# Nanobody design against a DUF504 protein

The target is a DUF504 domain-containing protein from Pyrodictiaceae.

Target sequence: MCTRVIVGRKRGVIEEQLRRIIYGNKCLNCTILVVDRARTVGYREIPASVIVKVTQSYLVLKDGTIIPLHRILCIKDERGNIIWKR

Starting nanobody, numbered sequentially rather than by an antibody scheme: QVQLQESGGGLVQAGGSLRLSCTVSGRTSDDYVLGWFRQAAGKGREFVAAMTWPDGLTYHTDSVKGRFTISKDSAKNTMYLQMNSLKPEDTAVYYCAHLREGYGVGKPENYDNWGQGTQVTVSS

Structure prediction before any mutation:
Amino acid sequence: MCTRVIVGRKRGVIEEQLRRIIYGNKCLNCTILVVDRARTVGYREIPASVIVKVTQSYLVLKDGTIIPLHRILCIKDERGNIIWKR
Amino acid sequence: QVQLQESGGGLVQAGGSLRLSCTVSGRTSDDYVLGWFRQAAGKGREFVAAMTWPDGLTYHTDSVKGRFTISKDSAKNTMYLQMNSLKPEDTAVYYCAHLREGYGVGKPENYDNWGQGTQVTVSS
Repeated sequence: MCTRVIVGRKRGVIEEQLRRIIYGNKCLNCTILVVDRARTVGYREIPASVIVKVTQSYLVLKDGTIIPLHRILCIKDERGNIIWKR
Repeated sequence: QVQLQESGGGLVQAGGSLRLSCTVSGRTSDDYVLGWFRQAAGKGREFVAAMTWPDGLTYHTDSVKGRFTISKDSAKNTMYLQMNSLKPEDTAVYYCAHLREGYGVGKPENYDNWGQGTQVTVSS
């Protein structure tokens, strides 16, 4: 569960940080939490293993799903520690 | 709400070329995905191609790879479909559509807004 809000950052800086983390060695078995209005809890969890690519603006998943980076709430490592939050 | 308008359809001989346009307005986000679908008489809507904004990733169904090229002019809020080496089986109404956030490009049920369509007819 992500509880902190990052305020005042430029949008392009945030997306660059997300790409660095998701492609980095800190995210080998990480979980990305994204906004999902269809879920009761308001988010869904995406394991890094299903991500095919991270573009300037999107996560692209193995099943063809395209998720805007601005929908990412936080990233957790395999132990559940938050390693990035928006 | 996203509004979409196609243009550029018409009658063309087999082997010919045509360029379709899709103008988008009413967007609430700078990040979006638009797709091209086609529907032949008596058939369902079939995925043709899609493009993402702003970063310009492209997707094409196998039957049009090498013949159709998707592109954009962001200054005009317009997506294009350049159709070359047209065949009679490309005859259809072509639709522009907006992808629901967090969905895959290939299924028409994943799209939440559609244009009115433009007819492409390829004669032999």

However plausible they seem, all structures and binding effects here are computed, not measured.

## Round 1: Asp55→Val

Q: The starting binder has no reliable placement on the target, so its CDR2 residue Asp55 has no known partners. What does valine do here?

A: Predicted affinity decreases, and the starting design remains the running best. The variant cannot be placed either, so contacts offer no explanation.

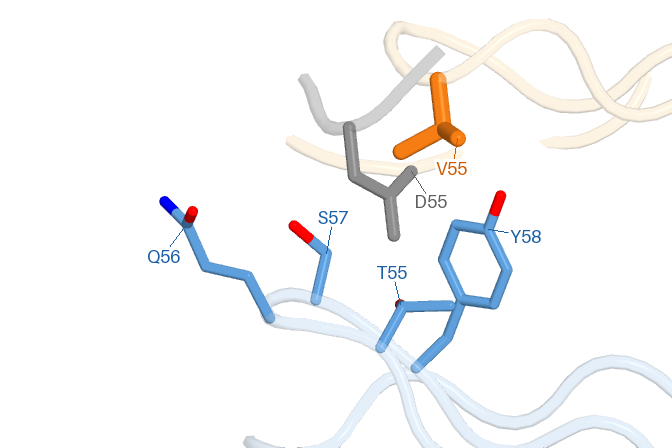
Asp55→Val near target Thr55 and Tyr58, with the old side chain gray, the new one orange and target residues blue. Each close-up shows one of several predicted models, with close polar atoms joined by dashes; some don't hold up in repeat predictions, and the text doesn't count them.

## Round 2: Gly102→Thr

Q: Binder Gly102, in CDR3, also lacks established contacts. How does threonine fare?

A: It comes out behind in the prediction and is dropped. The binding mode stays unresolved, leaving the cause unclear.

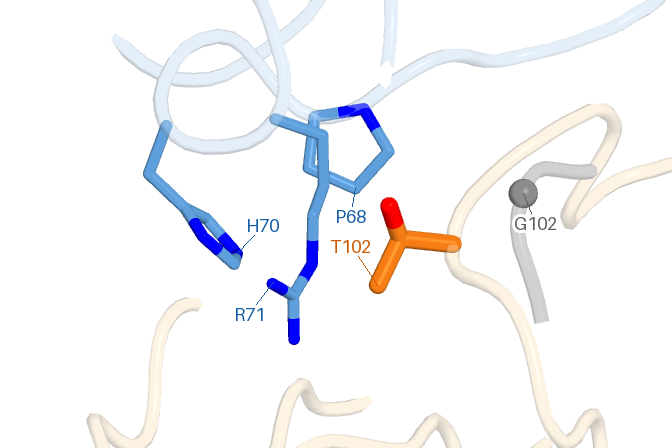
Gly102→Thr, overlaid near target Pro68, His70 and Arg71.

## Round 3: Tyr103→Phe

Q: What follows from removing the hydroxyl of the binder's Tyr103, another CDR3 residue without assigned partners?

A: Predicted affinity decreases, so tyrosine stays. No trustworthy complex emerges to show why.

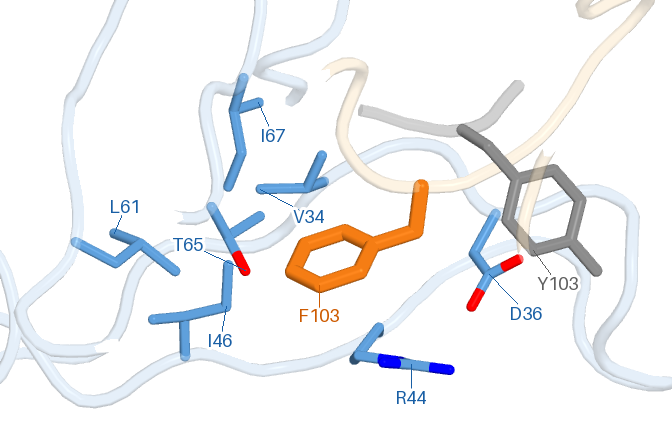
Tyr103→Phe, overlaid near target Arg44, Thr65 and Ile67.

## Round 4: Gly106→Tyr

Q: Further along the binder's CDR3, Gly106 has no defined contacts. What does an aromatic side chain change?

A: Predicted affinity increases, making this the running best. The binder now adopts a credible pose, with Tyr106 against target Gly64. Glycine leaves backbone exposed for a ring to cover, and giving up the binder's own glycine may also steady CDR3.

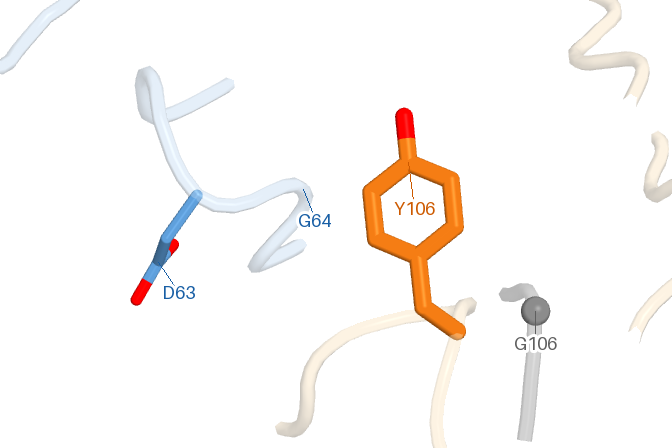
Gly106→Tyr beside target Asp63 and Gly64.

## Round 5: Trp53→Asn

Q: In CDR2, binder Trp53 hydrogen-bonds through its backbone to target Tyr58. What happens with the smaller, polar asparagine?

A: Predicted affinity is essentially unchanged, and the running best stands. Asn53 keeps the backbone bond, suggesting that the indole ring contributes little. Nearby, binder Thr52 gains contact with target Ile66, while binder Leu57 leaves target Thr55.

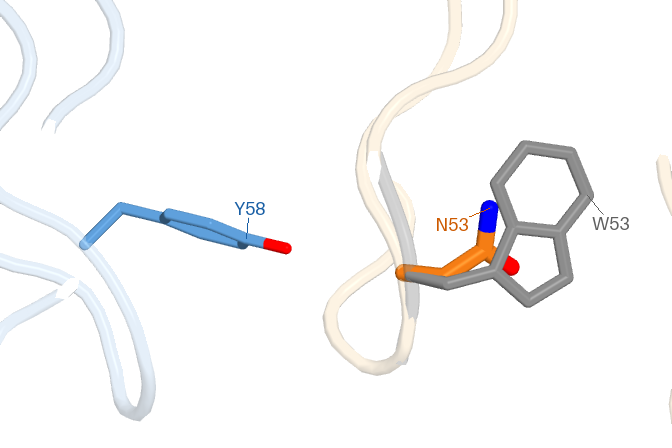
Trp53→Asn beside target Tyr58.

## Round 6: Val33→Phe/Asp55→Val

Q: Binder Val33, in CDR1, rests against target Tyr58 and Ile66. Binder Asp55 hydrogen-bonds to target Thr55 and also touches Tyr58. How do phenylalanine and valine fare in their places?

A: The pair comes out far behind in the prediction and is discarded. The pose becomes uncertain. Phenylalanine may overfill a space suited to valine, but Val55 also forfeits a hydrogen bond, and the effects cannot be separated.

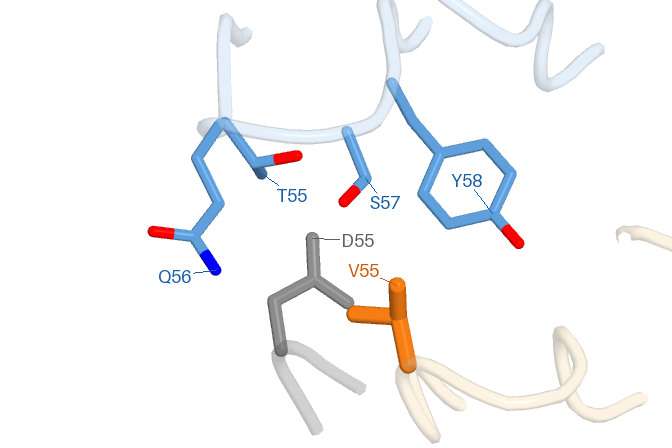
The Asp55→Val replacement near target Thr55 and Tyr58.

## Round 7: Tyr32→Trp/Gly102→Gln

Q: The backbone of binder Tyr32, in CDR1, hydrogen-bonds to target Tyr58. That of binder Gly102 bonds to target Arg44 and to the backbone of target Ile66. What if both residues grow?

A: Predicted affinity decreases sharply, and neither replacement is kept. No dependable pose remains. Position 102 may need glycine's small size or flexibility, which would also fit round 2, although Trp32 could be responsible too.

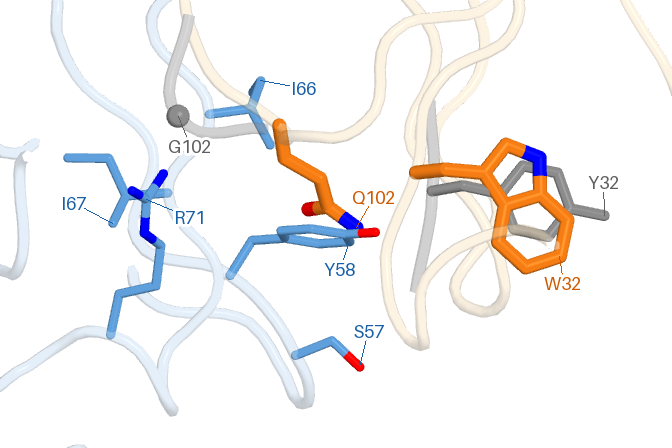
Tyr32→Trp/Gly102→Gln, overlaid on the earlier pose near target Tyr58, Ile66 and Arg71.

## Round 8: Thr52→Val

Q: Binder Thr52, in CDR2, lies against target Tyr58. Valine has a similar shape but no hydroxyl. Does that matter?

A: The variant comes out behind in the prediction, so Thr52 stays. Val52 only grazes target Tyr58 and Ile66. Binder Trp53 loses its backbone bond to Tyr58, binder Asp55 its packing there, and binder Leu57 its contact with target Thr55. The hydroxyl may help hold CDR2 in shape.

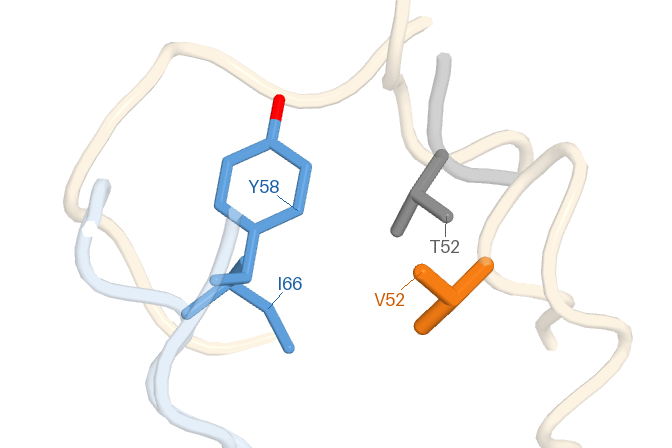
Thr52→Val beside target Tyr58 and Ile66.

## Round 9: Asp31→Gly/Asp55→Val

Q: Binder Asp31, in CDR1, forms a salt bridge with target Arg11, hydrogen-bonds to target Ser57 and touches target Tyr58. Binder Asp55 bonds to target Thr55 and also meets Tyr58. What is the effect of replacing both acids?

A: Predicted affinity increases, and this becomes the running best. The pose shifts: Gly31 merely brushes target Tyr58 and Ile66, while Val55 settles against target Lys53 and Tyr58. Binder Asp30 now touches and hydrogen-bonds to target Ser57, and binder Tyr59 reaches target Asp63. Binder Tyr32, Thr52 and Trp53 lose their earlier interactions with Tyr58.

Valine suits an aromatic ring and the hydrocarbon stem of a lysine, but it also appears in the setbacks of rounds 1 and 6. It may help only in the shifted arrangement, and the credit belongs to the pair.

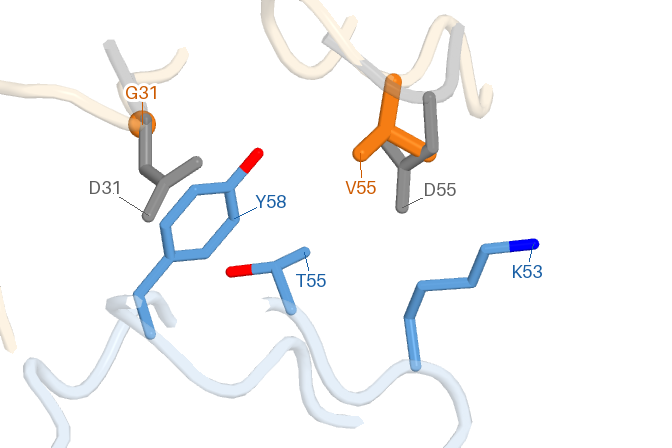
Asp31→Gly/Asp55→Val, overlaid near target Lys53, Thr55 and Tyr58.

## Round 10: Asn110→Tyr

Q: Binder Asn110, in CDR3, makes no lasting contact with the target. How does tyrosine perform there?

A: A large decrease in predicted affinity rules it out, and the binder can no longer be placed reliably. Interface contacts do not explain this; asparagine may support the loop's own fold.

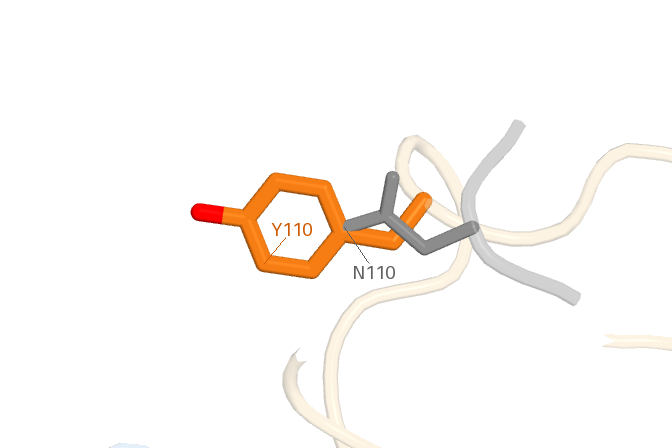
Asn110→Tyr, with no target residue close enough to be drawn.

## Round 11: Tyr59→Gly

Q: Binder Tyr59, in CDR2, covers target Asp63 and Gly64 and hydrogen-bonds to the Gly64 backbone. What happens without its side chain?

A: The design comes out far behind in the prediction, and Tyr59 is retained. The pose is no longer well defined. Glycine offers neither ring nor hydroxyl, so it probably removes an anchor on this target loop, and may loosen the binder's backbone too.

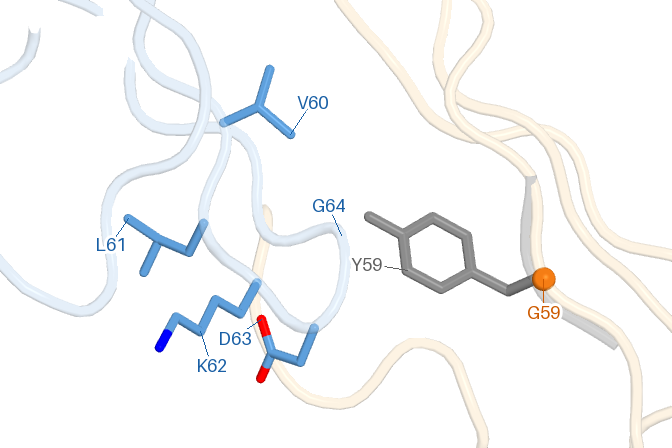
Tyr59→Gly, overlaid on the earlier pose near target Asp63 and Gly64.

## Round 12: Gly31→Tyr

Q: Binder Gly31 only skims target Tyr58 and Ile66. What does a large ring do at this CDR1 position?

A: Predicted affinity decreases, so Gly31 stays. Tyr31 does contact target Ser57, Tyr58 and Pro68. Binder Thr52 gains a hydrogen bond to Tyr58 and packing on Ile66, and binder Leu57 replaces Val55 against target Lys53. However, binder Asp30 loses its hold on Ser57. Bulk here may displace a more useful neighbor, so new contacts need not mean a better fit.

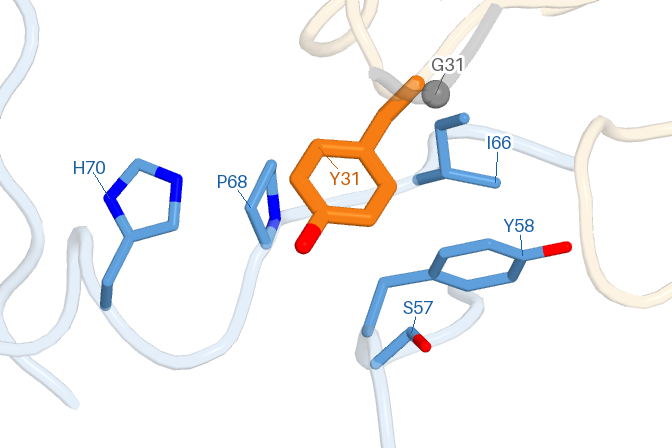
Gly31→Tyr, overlaid near target Ser57, Tyr58 and Pro68.

## Round 13: Pro54→Gly

Q: Binder Pro54, in CDR2, makes only glancing contact with target Tyr58. What comes of exchanging rigid proline for flexible glycine?

A: The variant comes out ahead in the prediction and becomes the running best. Gly54 is just as marginal against Tyr58, but binder Leu57 takes over from Val55 on target Lys53. That exchange also occurs in round 12, so it cannot explain the gain alone. Glycine may let the turn relax.

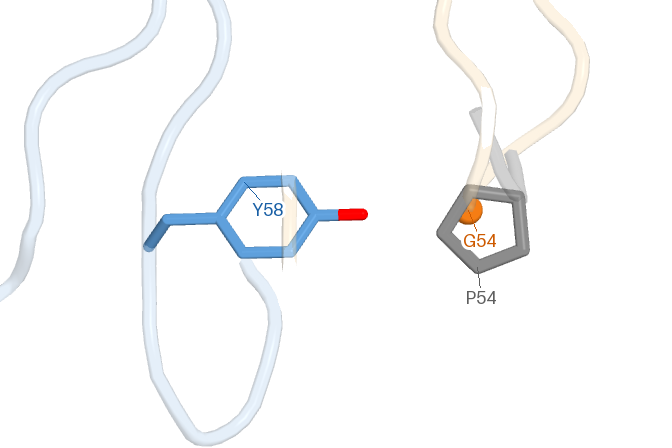
Pro54→Gly beside target Tyr58.

## Round 14: Tyr59→Gln/Gly104→Tyr

Q: Binder Tyr59 still covers target Asp63 and Gly64, bonding to the latter's backbone. In CDR3, the backbone of binder Gly104 hydrogen-bonds to target Thr65. What if 59 becomes glutamine and 104 tyrosine?

A: Predicted affinity decreases steeply, and both replacements are dropped. No convincing pose is found. Losing the ring at 59 could suffice, as round 11 suggests, but Tyr104 may also crowd the backbone contact.

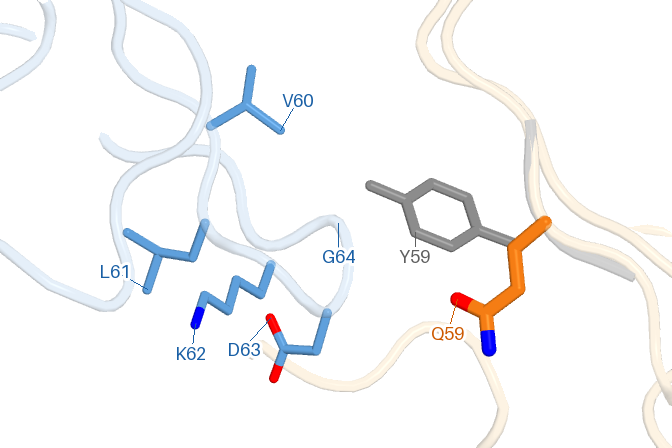
The Tyr59→Gln replacement, overlaid on the earlier pose near target Asp63 and Gly64.

## Round 15: Tyr103→Glu/Gly104→Leu

Q: Binder Tyr103 and Gly104 both hydrogen-bond through their backbones to target Thr65. How do glutamate and leucine fare in this part of CDR3?

A: Far behind in the prediction, leaving the running best unchanged. The binder's placement becomes doubtful. Side chains can disturb backbone bonds indirectly: leucine may restrict the loop, or glutamate may be repelled by target Asp63. Neither is tested alone.

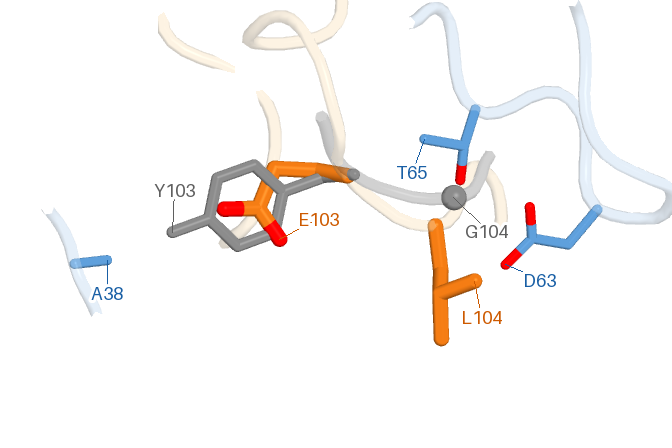
Tyr103→Glu/Gly104→Leu, overlaid on the earlier pose near target Ala38, Asp63 and Thr65.

## Round 16: Leu57→Trp/Val105→Arg

Q: Binder Leu57, in CDR2, nestles against target Lys53 and Val60. Binder Val105, in CDR3, touches target Asp63 and Gly64 and pairs backbone to backbone with Asp63. What do tryptophan and arginine bring?

A: Predicted affinity decreases greatly, so the pair is set aside. The model no longer settles on a pose. Arginine could in principle pair with Asp63, but either larger side chain may disrupt a close fit.

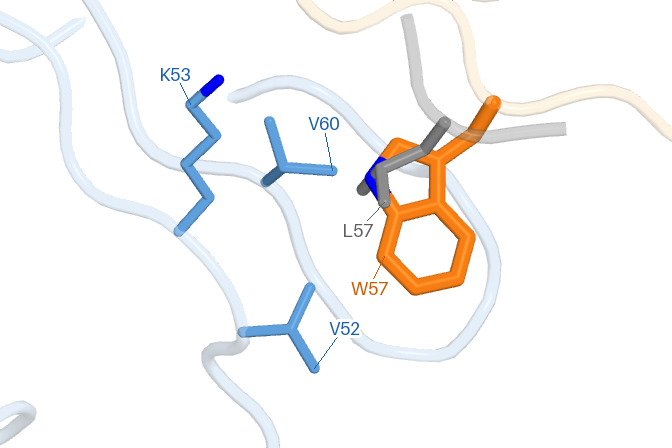
The Leu57→Trp replacement near target Val52, Lys53 and Val60.

## What this target wants from a binder

The overall best comes from round 13 and carries Asp31→Gly/Pro54→Gly/Asp55→Val/Gly106→Tyr. It comes out far ahead of the start in the prediction, with moderate confidence in its interface.

Final sequence: QVQLQESGGGLVQAGGSLRLSCTVSGRTSDGYVLGWFRQAAGKGREFVAAMTWGVGLTYHTDSVKGRFTISKDSAKNTMYLQMNSLKPEDTAVYYCAHLREGYGVYKPENYDNWGQGTQVTVSS

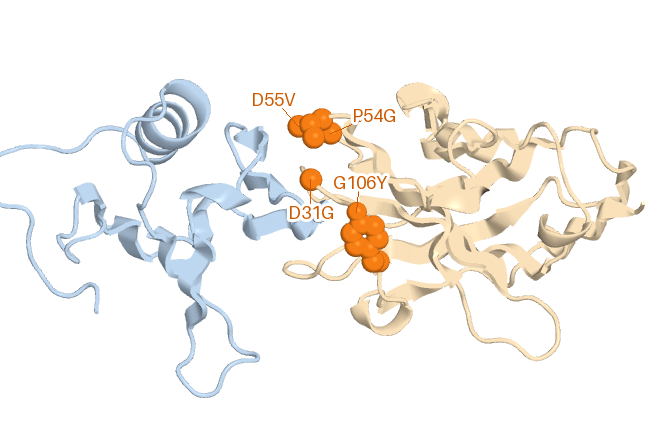
The final complex, with the target pale blue, the binder pale orange and side chains that differ from the start as orange spheres.

The predictions favor a CDR3 that lies close along the target. Binder residues 102 to 105 use their backbones to hydrogen-bond to target Arg44, Asp63, Thr65 and Ile66, a fit that appears to suit glycine at 102 and 104, tyrosine at 103 and compact valine at 105. Binder Glu101 adds a salt bridge to target Arg71 and touches Pro68, though it is never varied.

They also favor tyrosines at binder positions 59 and 106, covering the target's Asp63–Gly64 loop. Modest hydrophobic side chains supply further packing: binder Val33 on target Ile66, Val55 on Tyr58, and Leu57 on Lys53 and Val60. Binder Asp30 provides a polar partner for target Ser57, while glycine is preferred at binder positions 54 and 31, the latter alongside Val55.

The predictions argue against removing the ring at binder position 59, adding one at 31 or 110, or losing the hydroxyl at 103 or, in the earlier pose, at 52. Enlarging binder residues 32, 33, 57, 104 or 105 also looks risky, although that evidence comes only from paired replacements.